# Mutations in a helical minibinder against a phosphoesterase

The starting design was a 74-residue helical minibinder modelled against a phosphoesterase, or possibly one domain of it.

Target sequence: MLTVVSDTHGTTDHRLRGRTLEAVREADRVVHAGDFYREAVLDDFLDVNDSLYGVTGNNDDDAVRARLPAERVVSYAGVALAVRHRSRSGATGLAMFGRERDADAVVFGHSHAPGFDDTGPLPLLNPGSHAQPRGNRPAHAELEPLEGRTGLSGRLVTPDGETFERFEIPARDG

Starting design: SLEDLIAAHGRGSRAERRAHRRRVRRYRRTLLDVAAELQQKAAQPENLTPEQQRKIAQQQREVEQELAAVAALL

The two are predicted to dock like this:
């Protein structure tokens, strides 16, 4: 399982609870789309699962910026995920970012609004914020390999364990 | 990003300027591919909700704006 979180906005700890904490602990890989805020929060995530693939967000401090890249590509089960916190050019900027990196989907954050949008040229995933929802659902994403083909099955999940959206990320057919 | 291409335009050595022009041309080719895909989706409105149609139209406008900005770098 690949677990996706973002926008923790912490001071001292990871702020994970319930199903979100379990999903981070259990994951083969954890993607964090930025805005830990502080280095102590980054370290607390690493204490839960050291297979952490994080990027910086616009509010991360200098200590976090010294340790994490602004963007990265994460491969899981033959699927390439391009990760960055935000784009000033919105959905078009995210699509261009992903296309330039030959990604199958883009993972981003910033808005704290969980959602999956496959309307445009590339699927766009925002896991929301598990800890600072700002009027949205508190959320994370859980991605699993599809059976019998390359691709990911995904869901958006609350810390209480409620699935409220399901999606698929197709990969390039060979 | 487009911002990075604009910021680097006209700067550096002759070799660096040539490399920059290659990056701009590659970015433009990718924009044209995105534009073509958006046009294909828009041509099949039976597969789209009204909200999805609005999102595609907005992205088409954004791509056209980026194509115009990229043309100024060539």
């Amino acid at each position: 399982m690949l677990t996706v979180v973002s926008d923790t906005h912490g001071t001292t700890d990871h702020r994970l609870r319930g199903r979100t904490l379990e999903a981070v602990r259990e994951a083969d890989r954890v993607v964090h789309a930025g805005d830990f805020y502080r280095e102590a929060v980054l370290d607390d995530f690493l204490d839960v699962n050291d297979s952490l693939y994080g990027v910086t967000g616009n509010n991360d401090d200098d200590a976090v910026r010294a340790r994490l890249p602004a963007e990265r590509v994460v491969s899981y089960a033959g699927v390439a995920l391009a990760v960055r916190h935000r784009s000033r050019s919105g959905a078009t900027g995210l699509a261009m970012f992903g296309r330039e990196r030959d990604a199958d989907a883009v993972v981003f954050g910033h808005s704290h609004a969980p959602g999956f949008d496959d309307t445009g040229p590339l699927p766009l995933l925002n896991p929301g914020s598990h800890a600072q929802p700002r009027g949205n659902r508190p959320a994370h994403a859980e991605l699993e390999p599809l059976e019998g083909r390359t691709g990911l099955s995904g869901r958006l999940v609350t810390p209480d364990g409620e699935t409220f959206e399901r999606f698929e990320i197709p990969a390039r057919d060979g | 990003s487009l911002e990075d291409l604009i910021a680097a335009h006209g700067r550096g050595s002759r070799a660096e300027r040539r490399a920059h022009r290659r990056r701009v041309r590659r970015y433009r080719r990718t924009l044209l591919d995105v534009a073509a895909e958006l046009q294909q989706k828009a041509a099949q409105p039976e597969n789209l909700t009204p909200e999805q149609q609005r999102k595609i139209a907005q992205q088409q406008r954004e791509v056209e704006q980026e194509l115009a900005a990229v043309a100024a770098l060539l």

Binder helix 2 lay across target M96, R99 and the loop spanning T119 to P121. Helix 3 also met that loop, along with target A91, T92 and D117, while helix 1 reached target R88. All structures and outcomes here were computed, not measured, and real binding may differ. Each candidate was made from, and compared with, the best design so far, called the parent.

## 1. T30E

Variant T30E had lower predicted target affinity than the parent. Binder T30, in helix 2, had rested against target M96. The glutamate kept that contact and added a salt bridge to target R99, while binder K41 went from packing against target G120 to hydrogen bonding with its backbone. These apparently favorable contacts did not explain the decline, and the mutation was dropped.

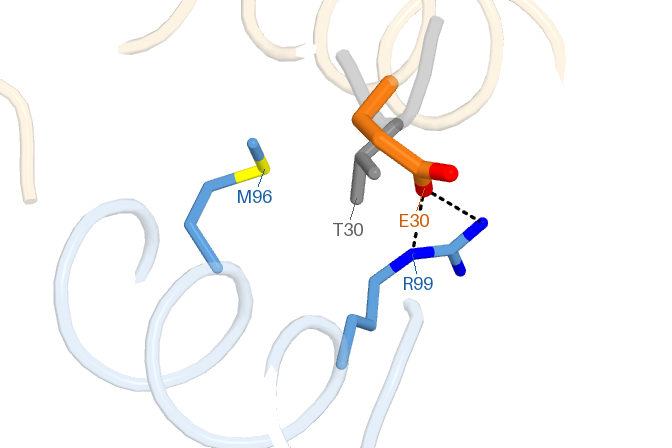
T30E beside target M96 and R99, with the old side chain in gray, the new one in orange and target residues in blue. Here and below, any dashes link polar atoms that lie close in one sampled model; the description keeps to bonds found in a majority of the models.

## 2. E3Y

Binding was modelled for E3Y, which neither helped nor hurt. In helix 1, binder E3 had formed a salt bridge with target R88, whereas the tyrosine hydrogen bonded to the arginine and packed against it. An aromatic ring can lie along an arginine side chain, which may have compensated for the lost charge pair. The parent was retained.

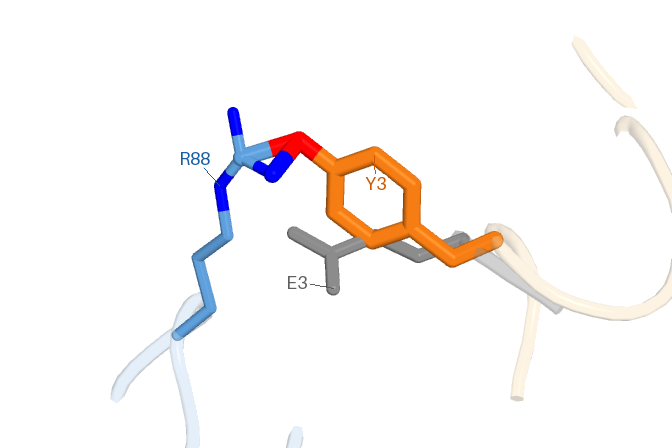
E3Y beside target R88.

## 3. Q59H

Relative to the parent, Q59H improved predicted binding. Binder Q59, in helix 3, had leaned on target A91. The histidine instead hydrogen bonded to target D117 and T119 and packed against T119 and G120. Its compact ring, able to donate and accept hydrogen bonds, probably suited this polar stretch.

Elsewhere, binder E3 traded its salt bridge with target R88 for packing and a hydrogen bond to the target S89 backbone, and binder T30 came against target R99. Q59H was carried forward.

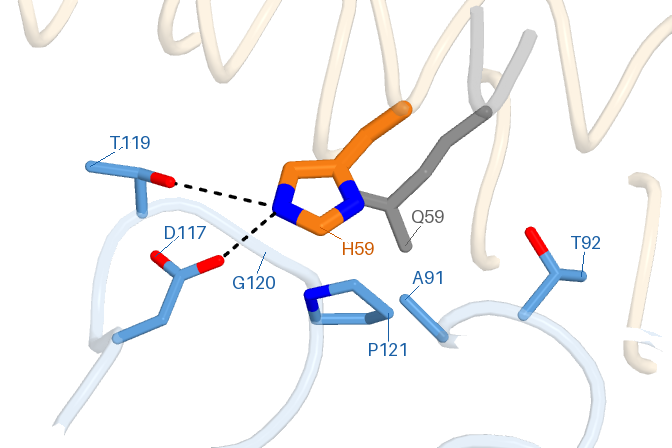
Q59H with target A91, T92, D117, T119, G120 and P121.

## 4. E62Q and E66Q

In silico, E62Q with E66Q left affinity about the same. Both mutations removed a negative charge from helix 3. Binder Q62 preserved the glutamate's hydrogen bonds to the side chain and backbone of target T92. Binder Q66 still packed against T92 but lost the hydrogen bond to target S89. This suggested that neutral amides could serve here, although the mutations were not tested separately. Neither was kept.

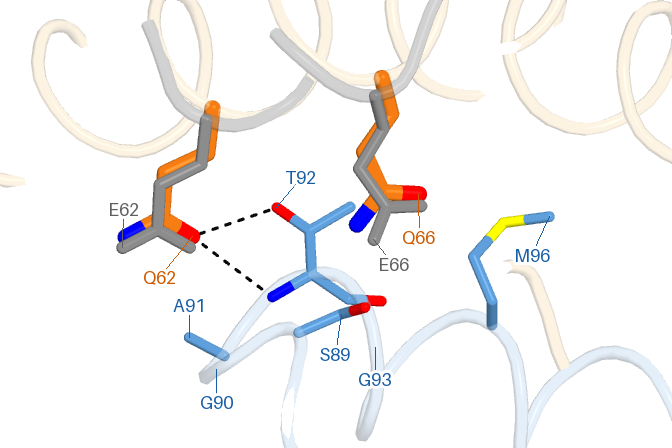
E62Q and E66Q with target S89 to G93 and M96.

## 5. I56L

The predicted affinity of variant I56L was similar to the parent's. Binder I56, in helix 3, had packed against target T119, which the leucine only grazed. Binder K41 lost its hydrogen bond to the T119 backbone, while binder L38 gained contact with target P121. Close packing from position 56 thus seemed dispensable with another hydrophobic residue in place. The parent kept isoleucine.

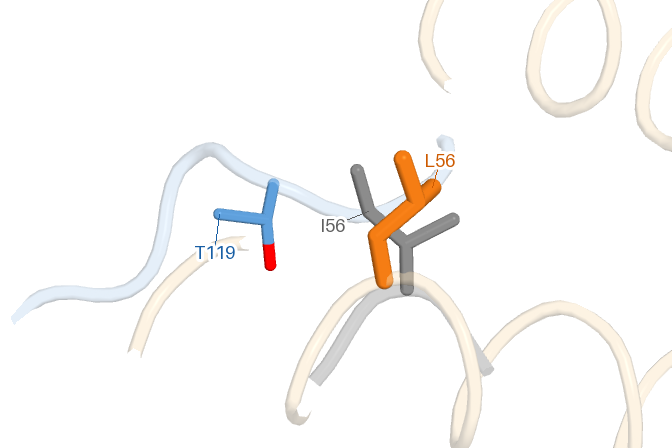
I56L beside target T119.

## 6. I56N

Binding was computed for I56N, which hurt it severely. The asparagine made little contact with target T119, and binder K41 again lost its hydrogen bond to that residue's backbone. Leucine had shown the same losses without the penalty, so polarity was the likelier cause. A small amide may have been poorly accommodated here, or may have supported helix 3 less well. The mutation was discarded.

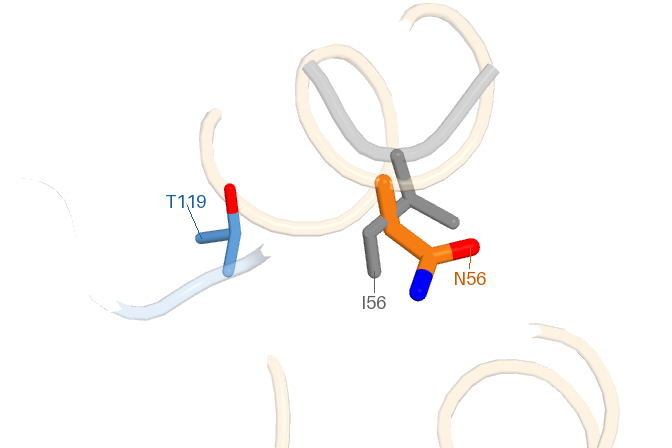
I56N beside target T119.

## 7. K55Q

K55Q reduced predicted binding relative to the parent. Lysine and glutamine at this helix 3 position both packed against target T119, so direct contacts did not account for the difference. Binder K55 had formed a salt bridge with target D117 in the starting design, however, and its positive charge may still have helped at longer range. Lysine was retained.

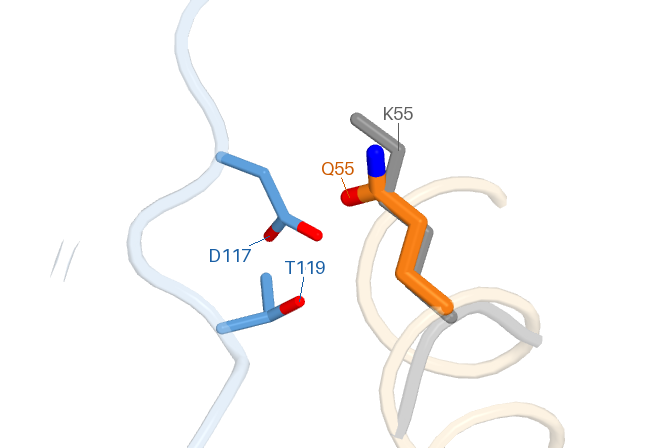
K55Q with target D117 and T119.

## 8. T30E

In silico, T30E raised affinity over the parent, which now carried H59. Binder T30 had packed against target M96 and R99. The glutamate kept the M96 contact and formed a salt bridge with R99, with no changes elsewhere.

The same mutation had been unfavorable in candidate 1 despite making the same bridge. Its value apparently depended on Q59H, the only difference between the two backgrounds, though the contacts did not establish why. T30E was carried forward.

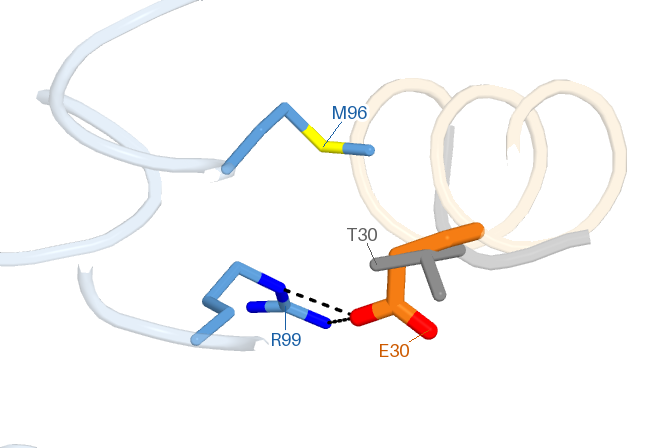
T30E with target M96 and R99.

## 9. A72R

Variant A72R was predicted to bind about as well as the parent. At this position near the end of binder helix 3, neither alanine nor arginine made lasting contact with the target. The added charge presumably had no partner within reach, and the mutation was not adopted.

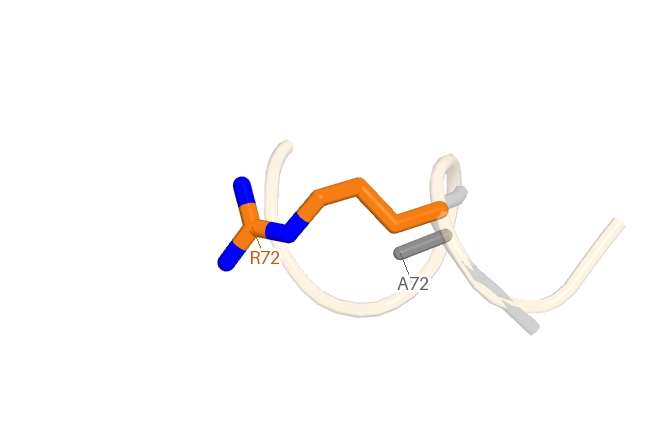
A72R, with no target residue near enough to be shown.

## 10. L2N and E30Q

Binding was modelled for L2N with E30Q, which together made little difference. In helix 1, binder L2 had only brushed target S89, whereas the asparagine hydrogen bonded to it. Binder Q30 stayed against target M96 but lost the salt bridge to target R99. The gain may have offset the loss, or both may have been small. The parent was unchanged.

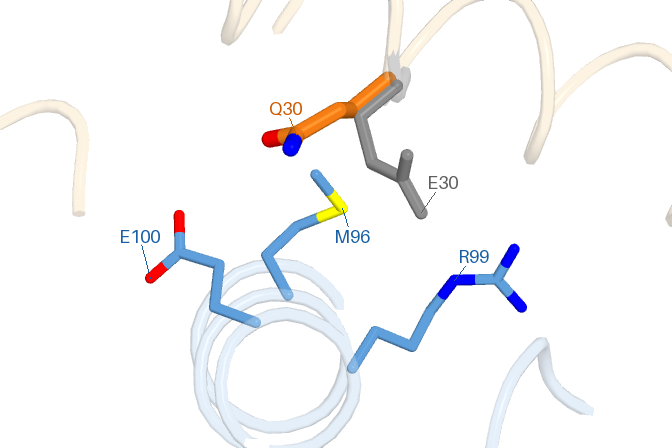
E30Q with target M96, R99 and E100.

## 11. E37D

Compared with the parent, E37D weakened predicted binding. Both acids at this helix 2 position formed a salt bridge with target R99, so no lost contact explained the result. Aspartate is shorter by a methylene group and less favorable in helices, which may have strained the bridge or the helix. Glutamate was retained.

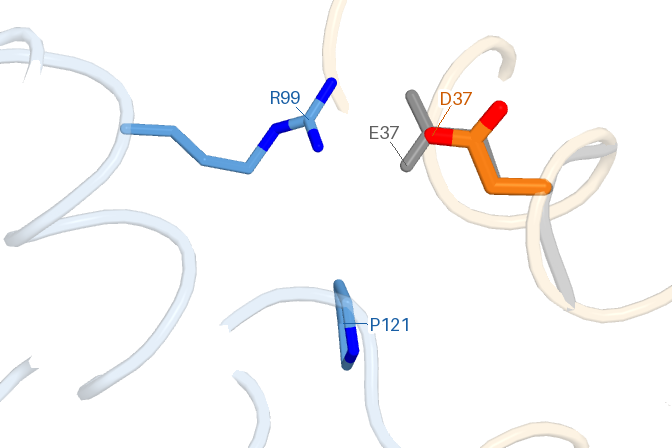
E37D with target R99 and P121.

## 12. E62K

In silico, E62K lowered affinity for the target. Binder E62 had hydrogen bonded to the side chain and backbone of target T92, while the lysine scarcely reached target A91 or T92. Glutamate and the glutamine of candidate 4 can both accept hydrogen bonds through their side chains, but lysine cannot, which probably explained the loss. The mutation was dropped.

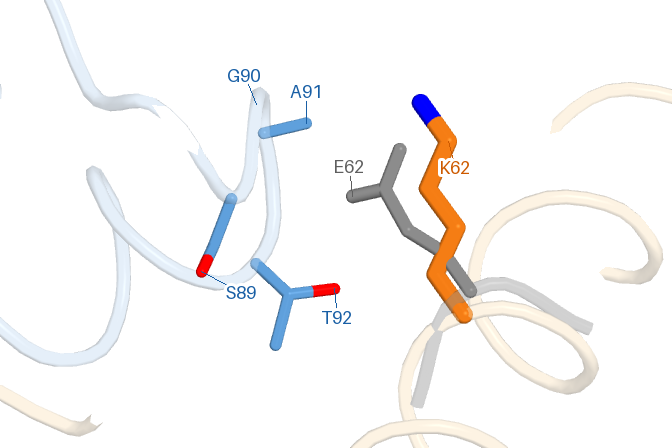
E62K with target S89, G90, A91 and T92.

## 13. E3Y and E66A

The variant combining E3Y and E66A had higher predicted affinity than the parent. Binder E3 had packed against target R88 and hydrogen bonded to the backbone of R88 and S89. The tyrosine packed against and hydrogen bonded to R88 alone. Binder A66 gave up the glutamate's hydrogen bond to target S89 and most of its contact with target T92. Binder H59 also lost its hydrogen bond to target T119.

The contacts offered no clear reason for the gain. E3Y alone had been neutral in an earlier parent and E66A was never tested alone, so neither could be credited individually. Both were carried forward.

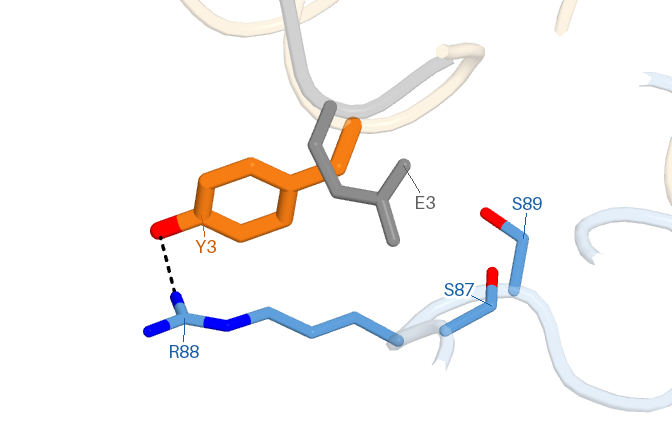
E3Y with target S87, R88 and S89.

## 14. Y27L

Binding was computed for Y27L, which reduced it sharply. Binder Y27, in helix 2, had packed against target M96, but the leucine fell largely out of contact. The salt bridge between binder E30 and target R99 also disappeared. Methionine packs well against aromatic rings, and the tyrosine probably helped seat this part of the helix. It was retained.

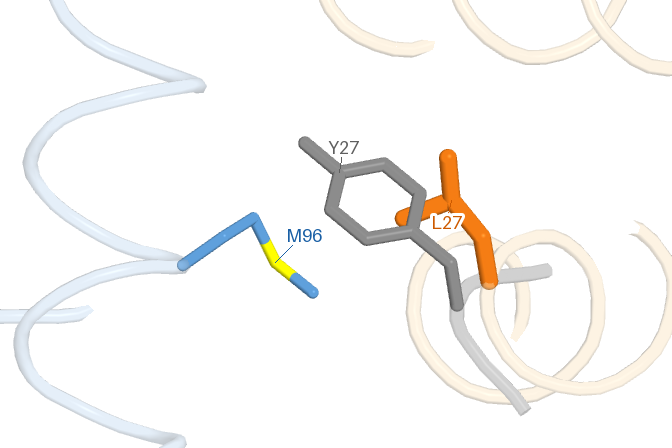
Y27L beside target M96.

## 15. I56V

I56V did essentially nothing to predicted binding. Valine, like isoleucine, is hydrophobic and branched at the beta carbon, and it preserved the packing against target T119. Together with the leucine and asparagine results, this suggested that nonpolar character mattered more than exact shape at binder position 56. The parent was kept.

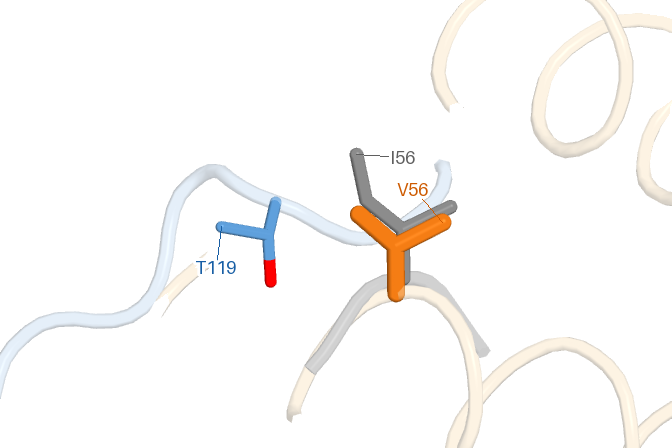
I56V beside target T119.

## 16. K41I

In silico, K41I greatly lowered affinity for the target. From helix 2, binder K41 had hydrogen bonded to the backbone of target D118, T119 and G120. The isoleucine lost these bonds and made only marginal contact with T119. Lysine's long, amine-tipped side chain probably anchored the loop through its carbonyl oxygens, which a short hydrocarbon could not do. The mutation was discarded.

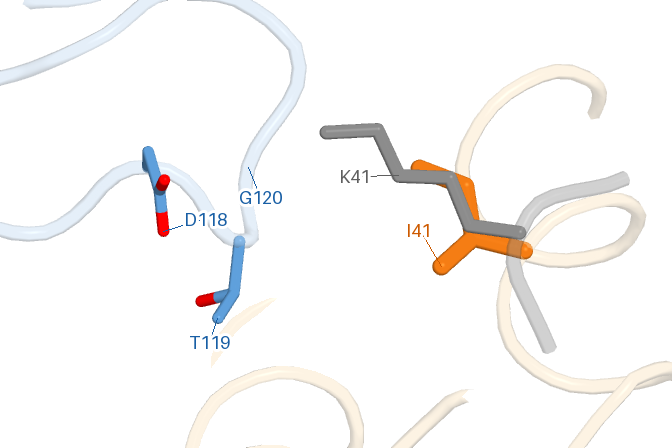
K41I with target D118, T119 and G120.

## The final design and what the predictions favored

Candidate 13 was the best design overall, carrying E3Y, T30E, Q59H and E66A. Its modelled interface was confident, and its predicted binding was far better than that of the starting design.

Final design: SLYDLIAAHGRGSRAERRAHRRRVRRYRRELLDVAAELQQKAAQPENLTPEQQRKIAQHQREVEQALAAVAALL

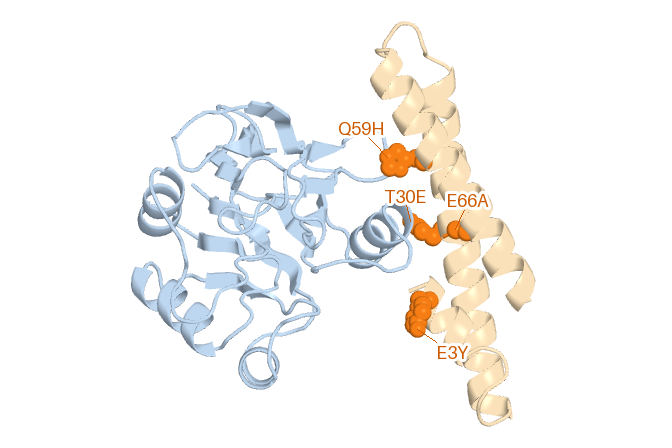
The whole final complex, with the target in pale blue, the binder in pale orange and side chains that differ from the start as orange spheres.

At the target's D117 to P121 stretch, the predictions favored a long hydrogen bond donor at binder position 41, histidine at 59 and lysine at 55. Position 56 accepted isoleucine, leucine or valine. Binder V34, L38 and Q52 also packed here but were not varied.

Around target M96 and R99, they favored a large aromatic residue at binder position 27, with L31 packing alongside, and glutamate at 37. Glutamate at 30 helped only once H59 was present. Target T92 appeared to need a hydrogen bond acceptor at binder position 62, and tyrosine at 3, against target R88, was favored in combination with alanine at 66.

The largest predicted losses came from replacing binder K41 with isoleucine, Y27 with leucine or I56 with asparagine. The predictions also argued against shortening the acid at 37, neutralizing 55 or reversing the charge at 62.